A helical surface that mixes charged and greasy side chains poses an awkward problem for a binder. Burying the hydrophobic patches also strips water from neighbouring charges, which then need suitable partners. The surface here belonged to an HTH LysR-type domain-containing protein from Phyllobacteriaceae, and the binder was an antibody Fv. Every complex was a computer model, so the binding outcomes drawn from them were predictions rather than measurements.

Target sequence: MDMIEAMKVAVAVARHNSFSSASRDLRLSAASVSRIVADLEADLGVRLFNRTTRQINLTDAGMEFVQKSTCLLEELDLMRSAVRERHDTPAASSTSPA

Starting Fv: VH: EVKLVESGGDLVKPGGSLKLSCAASGFTVSVYSMSWVRQTPDKRLEWVATIDVILGKIYYPDSVKGRFTISRDNAKNTLYLQIDSLKSEDTAIYFCARAIGGLAMLYWGQGTSVTVSS VL: DIVMTQSPATLSVTPGDRVSLSCRASQTVYTFLHWYQQKSHESPRLLIKFASTLLSGIPSRFSGSGSGSDFTLSINSVEPEDVGVYYCQNTLQWPVTFGGGTKLEIK

A model of the two together, with the target as the first chain:
Amino acid sequence: MDMIEAMKVAVAVARHNSFSSASRDLRLSAASVSRIVADLEADLGVRLFNRTTRQINLTDAGMEFVQKSTCLLEELDLMRSAVRERHDTPAASSTSPA
Amino acid sequence: EVKLVESGGDLVKPGGSLKLSCAASGFTVSVYSMSWVRQTPDKRLEWVATIDVILGKIYYPDSVKGRFTISRDNAKNTLYLQIDSLKSEDTAIYFCARAIGGLAMLYWGQGTSVTVSS
Amino acid sequence: DIVMTQSPATLSVTPGDRVSLSCRASQTVYTFLHWYQQKSHESPRLLIKFASTLLSGIPSRFSGSGSGSDFTLSINSVEPEDVGVYYCQNTLQWPVTFGGGTKLEIK
């Protein structure tokens, strides 16, 4: 399971409040989005989303997972950008990871 | 220190265009989600654009979609907002902001004023 | 769109008072709710993220509570420097939306 992809899918589903809208935004099939969420829930051993209405509802675990995933994805992006700047910047680097 | 400085606000007629700039210092603009938020004369805040680094996408509310374009120039460390087909309801102070948690606005510039009037 | 409704529109208090500002969402935003302060002639300042997490450098007299659709910003002993407008913000889903604000003023 690609955990980074799974985190992005969970965040997108929450932000669009819709599996179909998230699938269009991510340019994934609706089947792929559903499978990724199901695999993620199986891996974590908890449900992240309830589908008992026409709307999608986050569980308490889903709320925590989406909030923490957002923070982790930001940190990952910061790390990747810091590595690129040290190796691609023609001038002296202004930032380095501590 | 993190600093954001907006410029390019002006008085324009309906149907006109402006390009707003947000010069960033103390951080690299390309590594953070960046947003534009406007404050209308009645003091209400309205989000108008985001470059989201988490999902790698650009988002707009329906009120400005098709008329506003967010972009950035990484060499100049500057965020832009192109605002076209201006309407009187676009009159506002436009802030740029660096987001955290993807969407909460941690750092704000001082704002640049746009007035759309006949 | 998630509508954020703040009350009261204006709150007049005496220094030292404990005050509470209300924010209600038209549907659940869980804890994806943030609070801002805007002083006269300044840009907004993030006070609280995710309903209850106080930002570094914000005085401990500020606190946030609530989840779902009902949220409260509390100031346990108002100081004259707290004068300004307070906004809540939904970040659960697009579009991100702000409340109309509560103006805090000193009698």

Antibody residues are marked HC (heavy chain) or LC (light chain) and numbered sequentially along each chain; unmarked residues belong to the target. Each candidate was made from the baseline, the best design up to that point, and compared with it.

The first candidate was HC Y59H + LC W94Q. In CDR-H2, HC Y59 had packed against D25 and hydrogen-bonded to it, while LC W94 in CDR-L3 had lain against R15 and shared a backbone hydrogen bond with it. The modelled interaction became far weaker. No reliable pose emerged, so new contacts could not be read, though losing two large aromatics together plausibly removed important support.

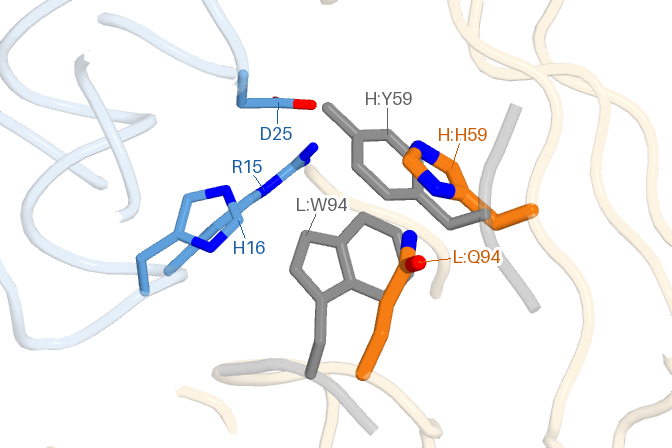
HC Y59H + LC W94Q near target R15, H16 and D25, with old side chains gray, new ones orange and target residues blue. Throughout, dashed lines are the polar contacts of just the one model drawn; the discussion ignores those that don't recur across predictions.

HC V53R + HC I100R changed hydrophobic residues in CDR-H2 and CDR-H3 that had only grazed D77 and E74, respectively. This strengthened the modelled interaction, and the candidate became the baseline. HC R53 formed a salt bridge with D77, and HC R100 bridged to E74 and E75. Long, positive side chains probably suited this acidic stretch of helix, although their separate contributions were unresolved.

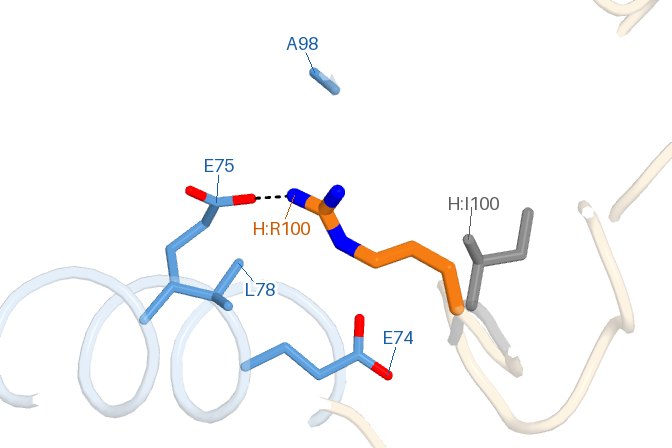
HC I100R beside target E74, E75 and L78.

HC R100Y + LC Q93Y replaced the arginine paired with E74 and E75, along with a CDR-L3 glutamine resting on R15. The modelled interaction weakened sharply. HC Y100 merely packed against E74, and LC Y93 lay against N17. Losing the salt bridges was a likely cause, but the light-chain mutation could have shared the blame.

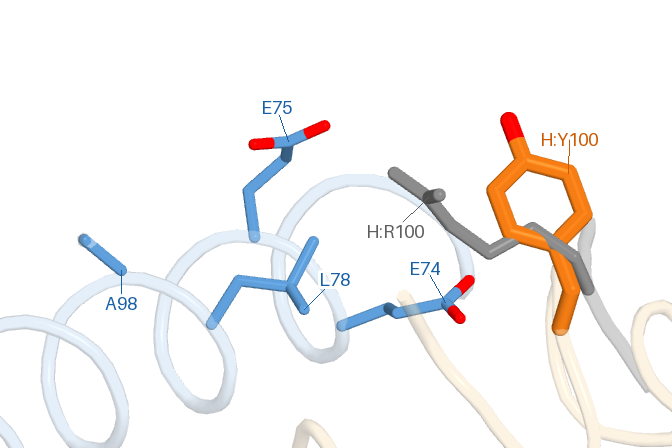
HC R100Y beside target E74, E75 and L78.

LC F50Y added a hydroxyl to a CDR-L2 ring that sat against Q67. The modelled interaction was essentially unchanged, and the baseline stayed. The tyrosine made the same contact, its hydroxyl apparently finding nothing useful to do.

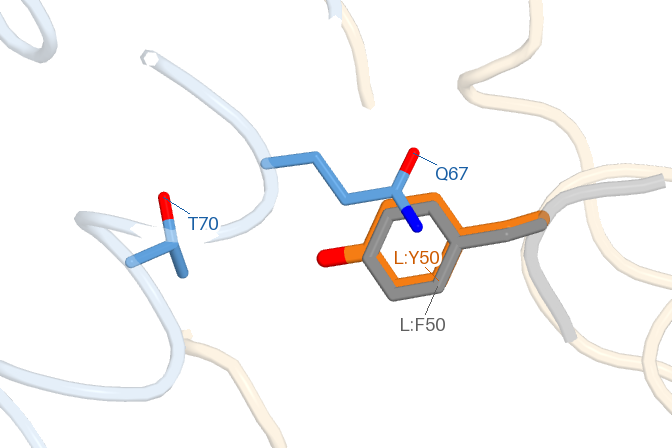
LC F50Y near target Q67 and T70.

Next came HC T28I + LC Y30D. HC T28 in CDR-H1 had hydrogen-bonded to E85; LC Y30 in CDR-L1 had covered L58 and M63 and hydrogen-bonded to the L58 backbone. The result was a weaker modelled interaction. HC I28 could only pack against E85, and LC D30 kept just the M63 contact. Elsewhere, LC F50 reached C71 and HC V31 left L78. Each mutation gave up a hydrogen bond, so either could have been costly.

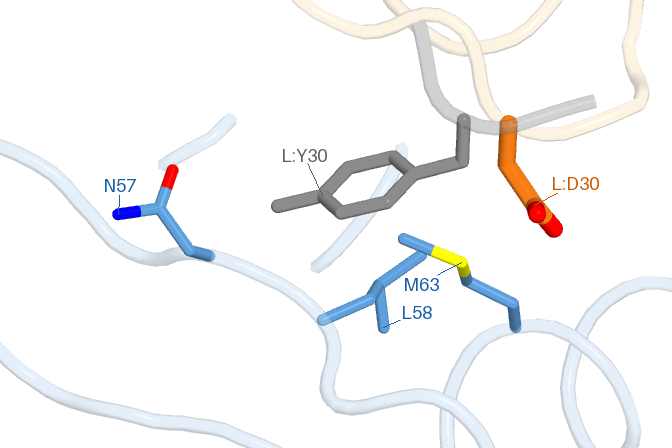
LC Y30D beside target N57, L58 and M63.

In HC F27Q + HC K57G, the CDR-H1 phenylalanine had made no lasting target contact. The CDR-H2 lysine had touched D25 and hydrogen-bonded to its backbone, but also sat near the positive R27. The modelled interaction grew stronger, and both mutations were carried forward. HC Q27 only brushed E85 and HC G57 made no steady contact, while HC L55 gained packing on V11 and LC F50 on C71. Relief of charge repulsion, or a loop freer to settle, may have outweighed the lost hydrogen bond.

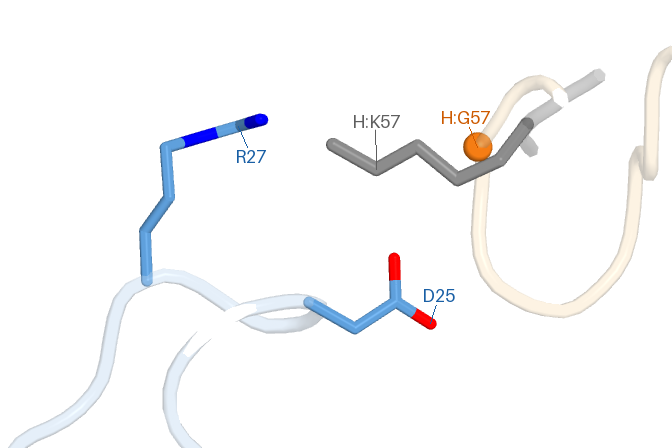
HC K57G near target D25 and R27.

LC F32Q removed a CDR-L1 ring that had packed on V66 and Q67. The modelled interaction held about level, so the mutation was not kept. The glutamine touched M63 and hydrogen-bonded to Q67, and HC R100 added packing on E74. However, HC G102 lost its backbone hydrogen bond to E74 and LC F50 left C71. Gains and losses seemed to cancel.

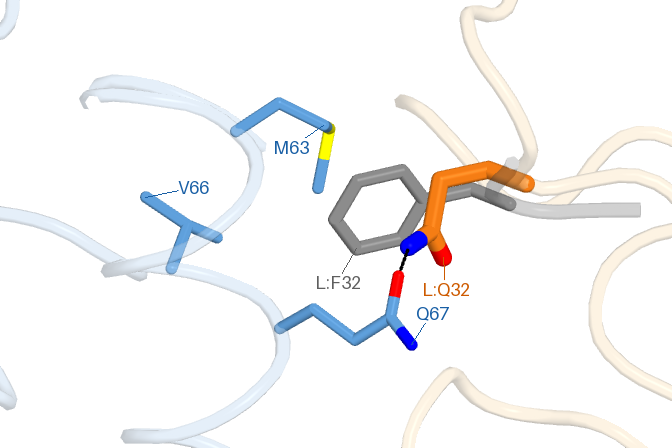
LC F32Q among target M63, V66 and Q67.

HC L55Y enlarged a CDR-H2 leucine nestled against K8, V11 and A12. A much weaker modelled interaction followed. The tyrosine kept those contacts, reached L26 and hydrogen-bonded to the K8 backbone, but the salt bridge from HC D52 to R15 disappeared, and HC I54 shifted from T70 toward D77. The larger ring probably displaced the loop, a reminder that one residue can gain contacts at its neighbours' expense.

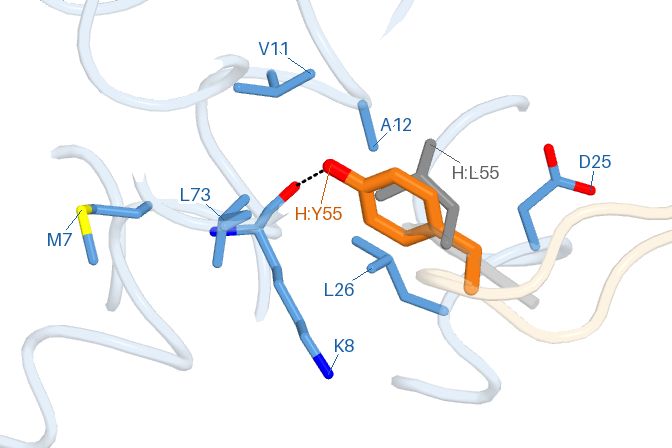
HC L55Y with target K8, V11, A12 and L26.

HC A99N altered a CDR-H3 position with no persistent target contact. The modelled interaction came out stronger, making this the new baseline. The asparagine did not engage the target either, so the contacts offered no explanation. An effect on loop shape was conceivable but unproven.

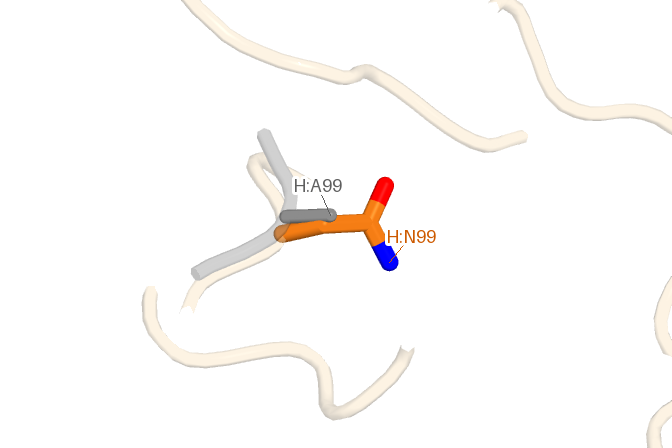
HC A99N, with no target residue close enough to draw.

HC Q27F + LC L55V restored the original CDR-H1 phenylalanine and shortened a CDR-L2 leucine. Neither position had been in steady contact with the target. Little changed in the modelled interaction, and the baseline stood. Both replacements also stayed clear, consistent with positions outside the interface.

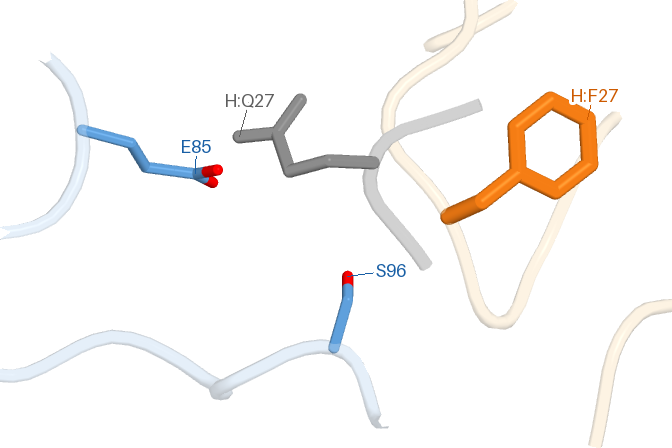
HC Q27F near target E85 and S96.

LC T53E + LC L55V changed two CDR-L2 residues that lacked stable target contacts. Again the modelled interaction was about the same. LC E53 hydrogen-bonded to Q67, while LC V55 remained out of reach. A hydrogen bond at the rim often does little more than replace one to water, which may have applied here.

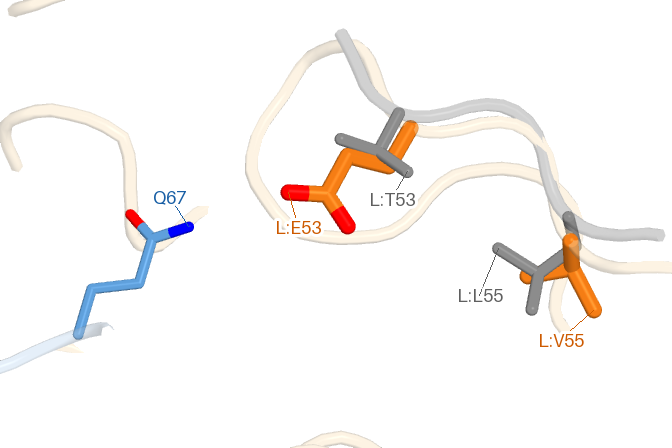
LC T53E + LC L55V near target Q67.

LC L55V was then tried alone, trimming the same non-contacting leucine. It left the modelled interaction much as it was. The valine made no steady contact, suggesting tolerance of either side chain.

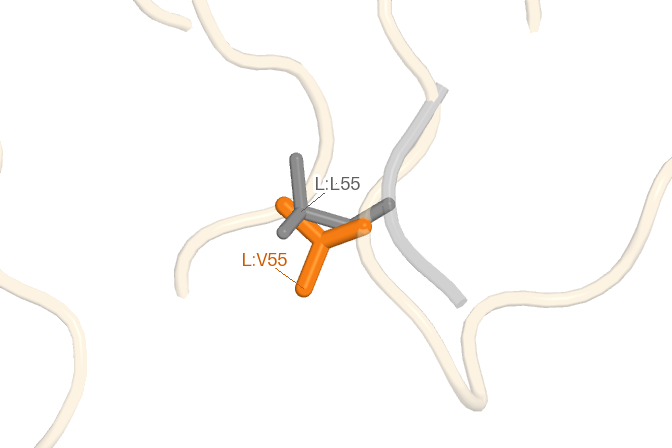
LC L55V, with no target residue within drawing range.

LC T53E was also tried alone, on the threonine that had stood apart from the target. The modelled interaction showed no real change. This time the glutamate only skimmed Q67, so its earlier hydrogen bond looked fragile. Neither CDR-L2 mutation was retained.

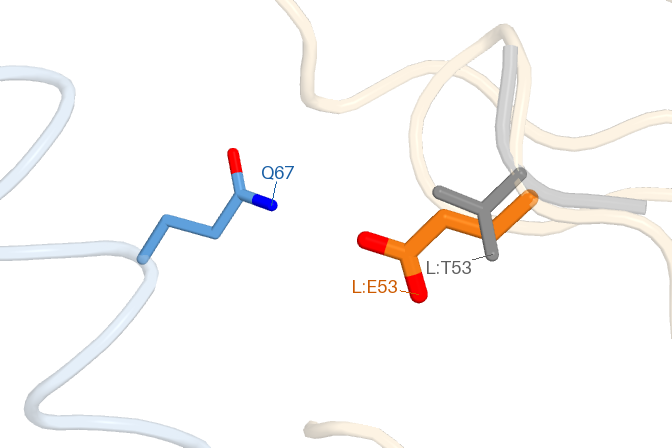
LC T53E beside target Q67.

HC G102I + LC Y30K replaced the CDR-H3 glycine whose backbone hydrogen-bonded to E74 and the tyrosine lying over L58 and M63. The modelled interaction fell off steeply. LC K30 preserved the tyrosine's contacts, including the hydrogen bond, whereas HC I102 lost the E74 bond and only grazed T70. HC I54 also left T70, and LC F32 gained M63. Suspicion fell on a branched side chain crowding a tight glycine turn, though the pair was not separated.

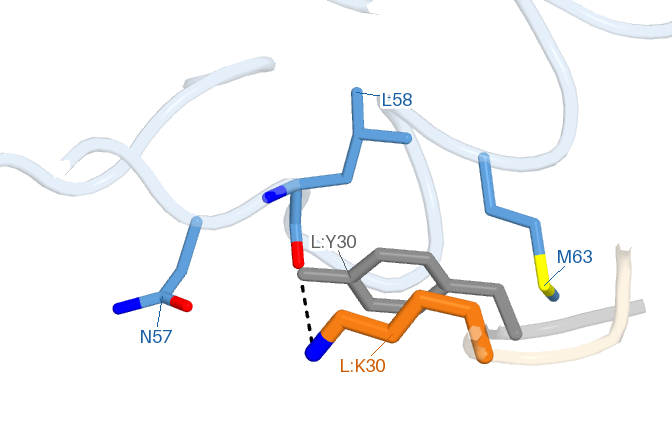
LC Y30K beside target N57, L58 and M63.

HC Y59N + LC L92D changed the tyrosine paired with D25 and a CDR-L3 leucine in light contact with A14, R15 and L58. Here the modelled interaction was far weaker. HC N59 no longer reached the target, and LC D92 only brushed A14 and R15. LC F32 picked up L58, while HC I54 lost T70. Losing the D25 contact and placing a charge near hydrophobic surface were both plausible costs.

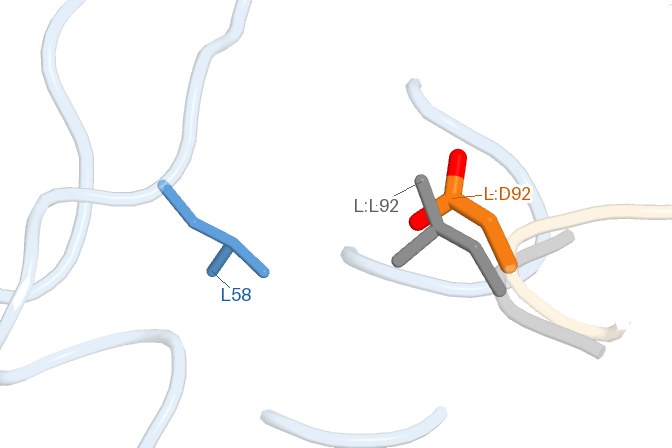
LC L92D near target L58.

HC Q27F by itself reverted the glutamine, which had no steady contact in the baseline. The modelled interaction hardly moved, and the glutamine stayed. The phenylalanine likewise held no contact, though LC Q93 gained packing on N17. This indifference suggested that HC K57G had supplied the earlier gain from HC F27Q + HC K57G.

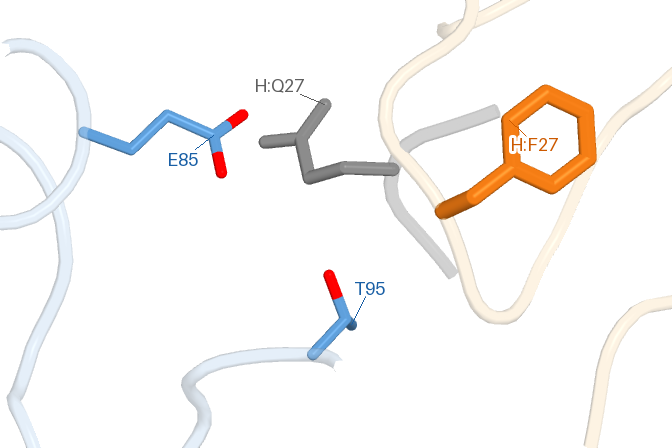
HC Q27F near target E85 and T95.

HC D52W + HC L55A replaced the aspartate salt-bridged to R15 and the leucine against K8, V11 and A12. The modelled interaction weakened greatly. HC W52 packed on R15 without balancing its charge, and HC A55 fell short of the target. HC Y59 lost D25 and HC L103 lost R15. New hydrogen bonds from HC R53 to S81 and the LC L92 backbone to R15, plus LC F32 packing on T70, evidently did not make up for the disruption around CDR-H2.

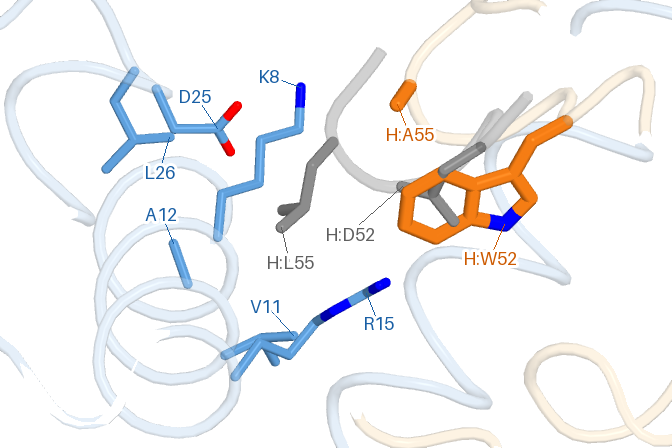
HC D52W + HC L55A near target K8, V11, A12, R15 and D25.

HC V31T + HC R53K changed a CDR-H1 valine resting on S81 and the arginine that bridged to D77 while lying near the like-charged R84. The modelled interaction remained comparable, and the baseline was kept. HC T31 lightly touched D77, L78 and S81, HC K53 maintained the salt bridge, and LC Q93 reached N17. Either positive side chain appeared able to serve D77.

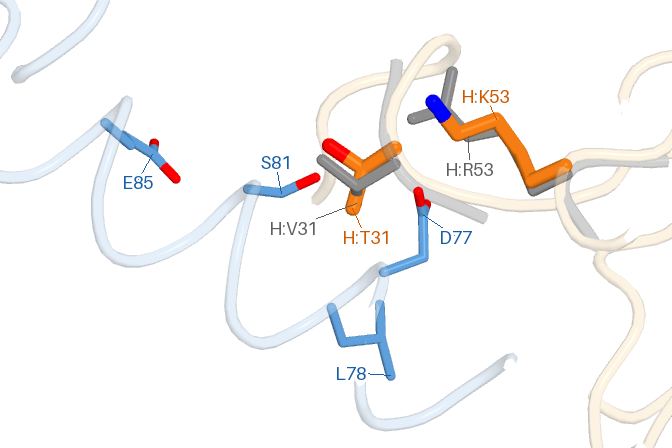
HC V31T + HC R53K near target D77, L78, S81 and E85.

The best design overall was therefore the baseline carrying HC F27Q + HC V53R + HC K57G + HC A99N + HC I100R, with the light chain unchanged. Its modelled interaction was far stronger than that of the starting Fv, and its interface was predicted with confidence.

Final Fv: VH: EVKLVESGGDLVKPGGSLKLSCAASGQTVSVYSMSWVRQTPDKRLEWVATIDRILGGIYYPDSVKGRFTISRDNAKNTLYLQIDSLKSEDTAIYFCARNRGGLAMLYWGQGTSVTVSS VL: DIVMTQSPATLSVTPGDRVSLSCRASQTVYTFLHWYQQKSHESPRLLIKFASTLLSGIPSRFSGSGSGSDFTLSINSVEPEDVGVYYCQNTLQWPVTFGGGTKLEIK

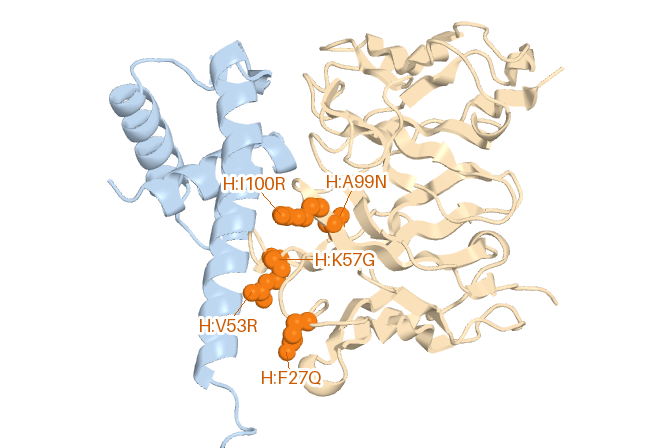
The whole final complex, with the target pale blue, the binder pale orange and side chains differing from the start shown as orange spheres.

Taken together, the predictions favored matching this target's charges: arginine at HC 100 for E74 and E75, arginine or lysine at HC 53 for D77, and aspartate at HC 52 for R15. They favored leucine at HC 55 against K8, V11 and A12, tyrosine at HC 59 for D25, and tryptophan at LC 94 against R15. HC G101 and HC G102 presented their backbones to E74, while LC Y30 covered L58 and M63. Glycine at HC 57 and, for unclear reasons, asparagine at HC 99 completed the preferred set. Many of these preferences rested on paired mutations and so remained tentative.

The predictions argued against a bulky ring at HC 55, a positive charge near R27, crowding at HC 102, acidic residues beside L58 and M63, and giving up salt bridges for aromatic packing. Extra polar groups around Q67 were tolerated but brought no predicted gain.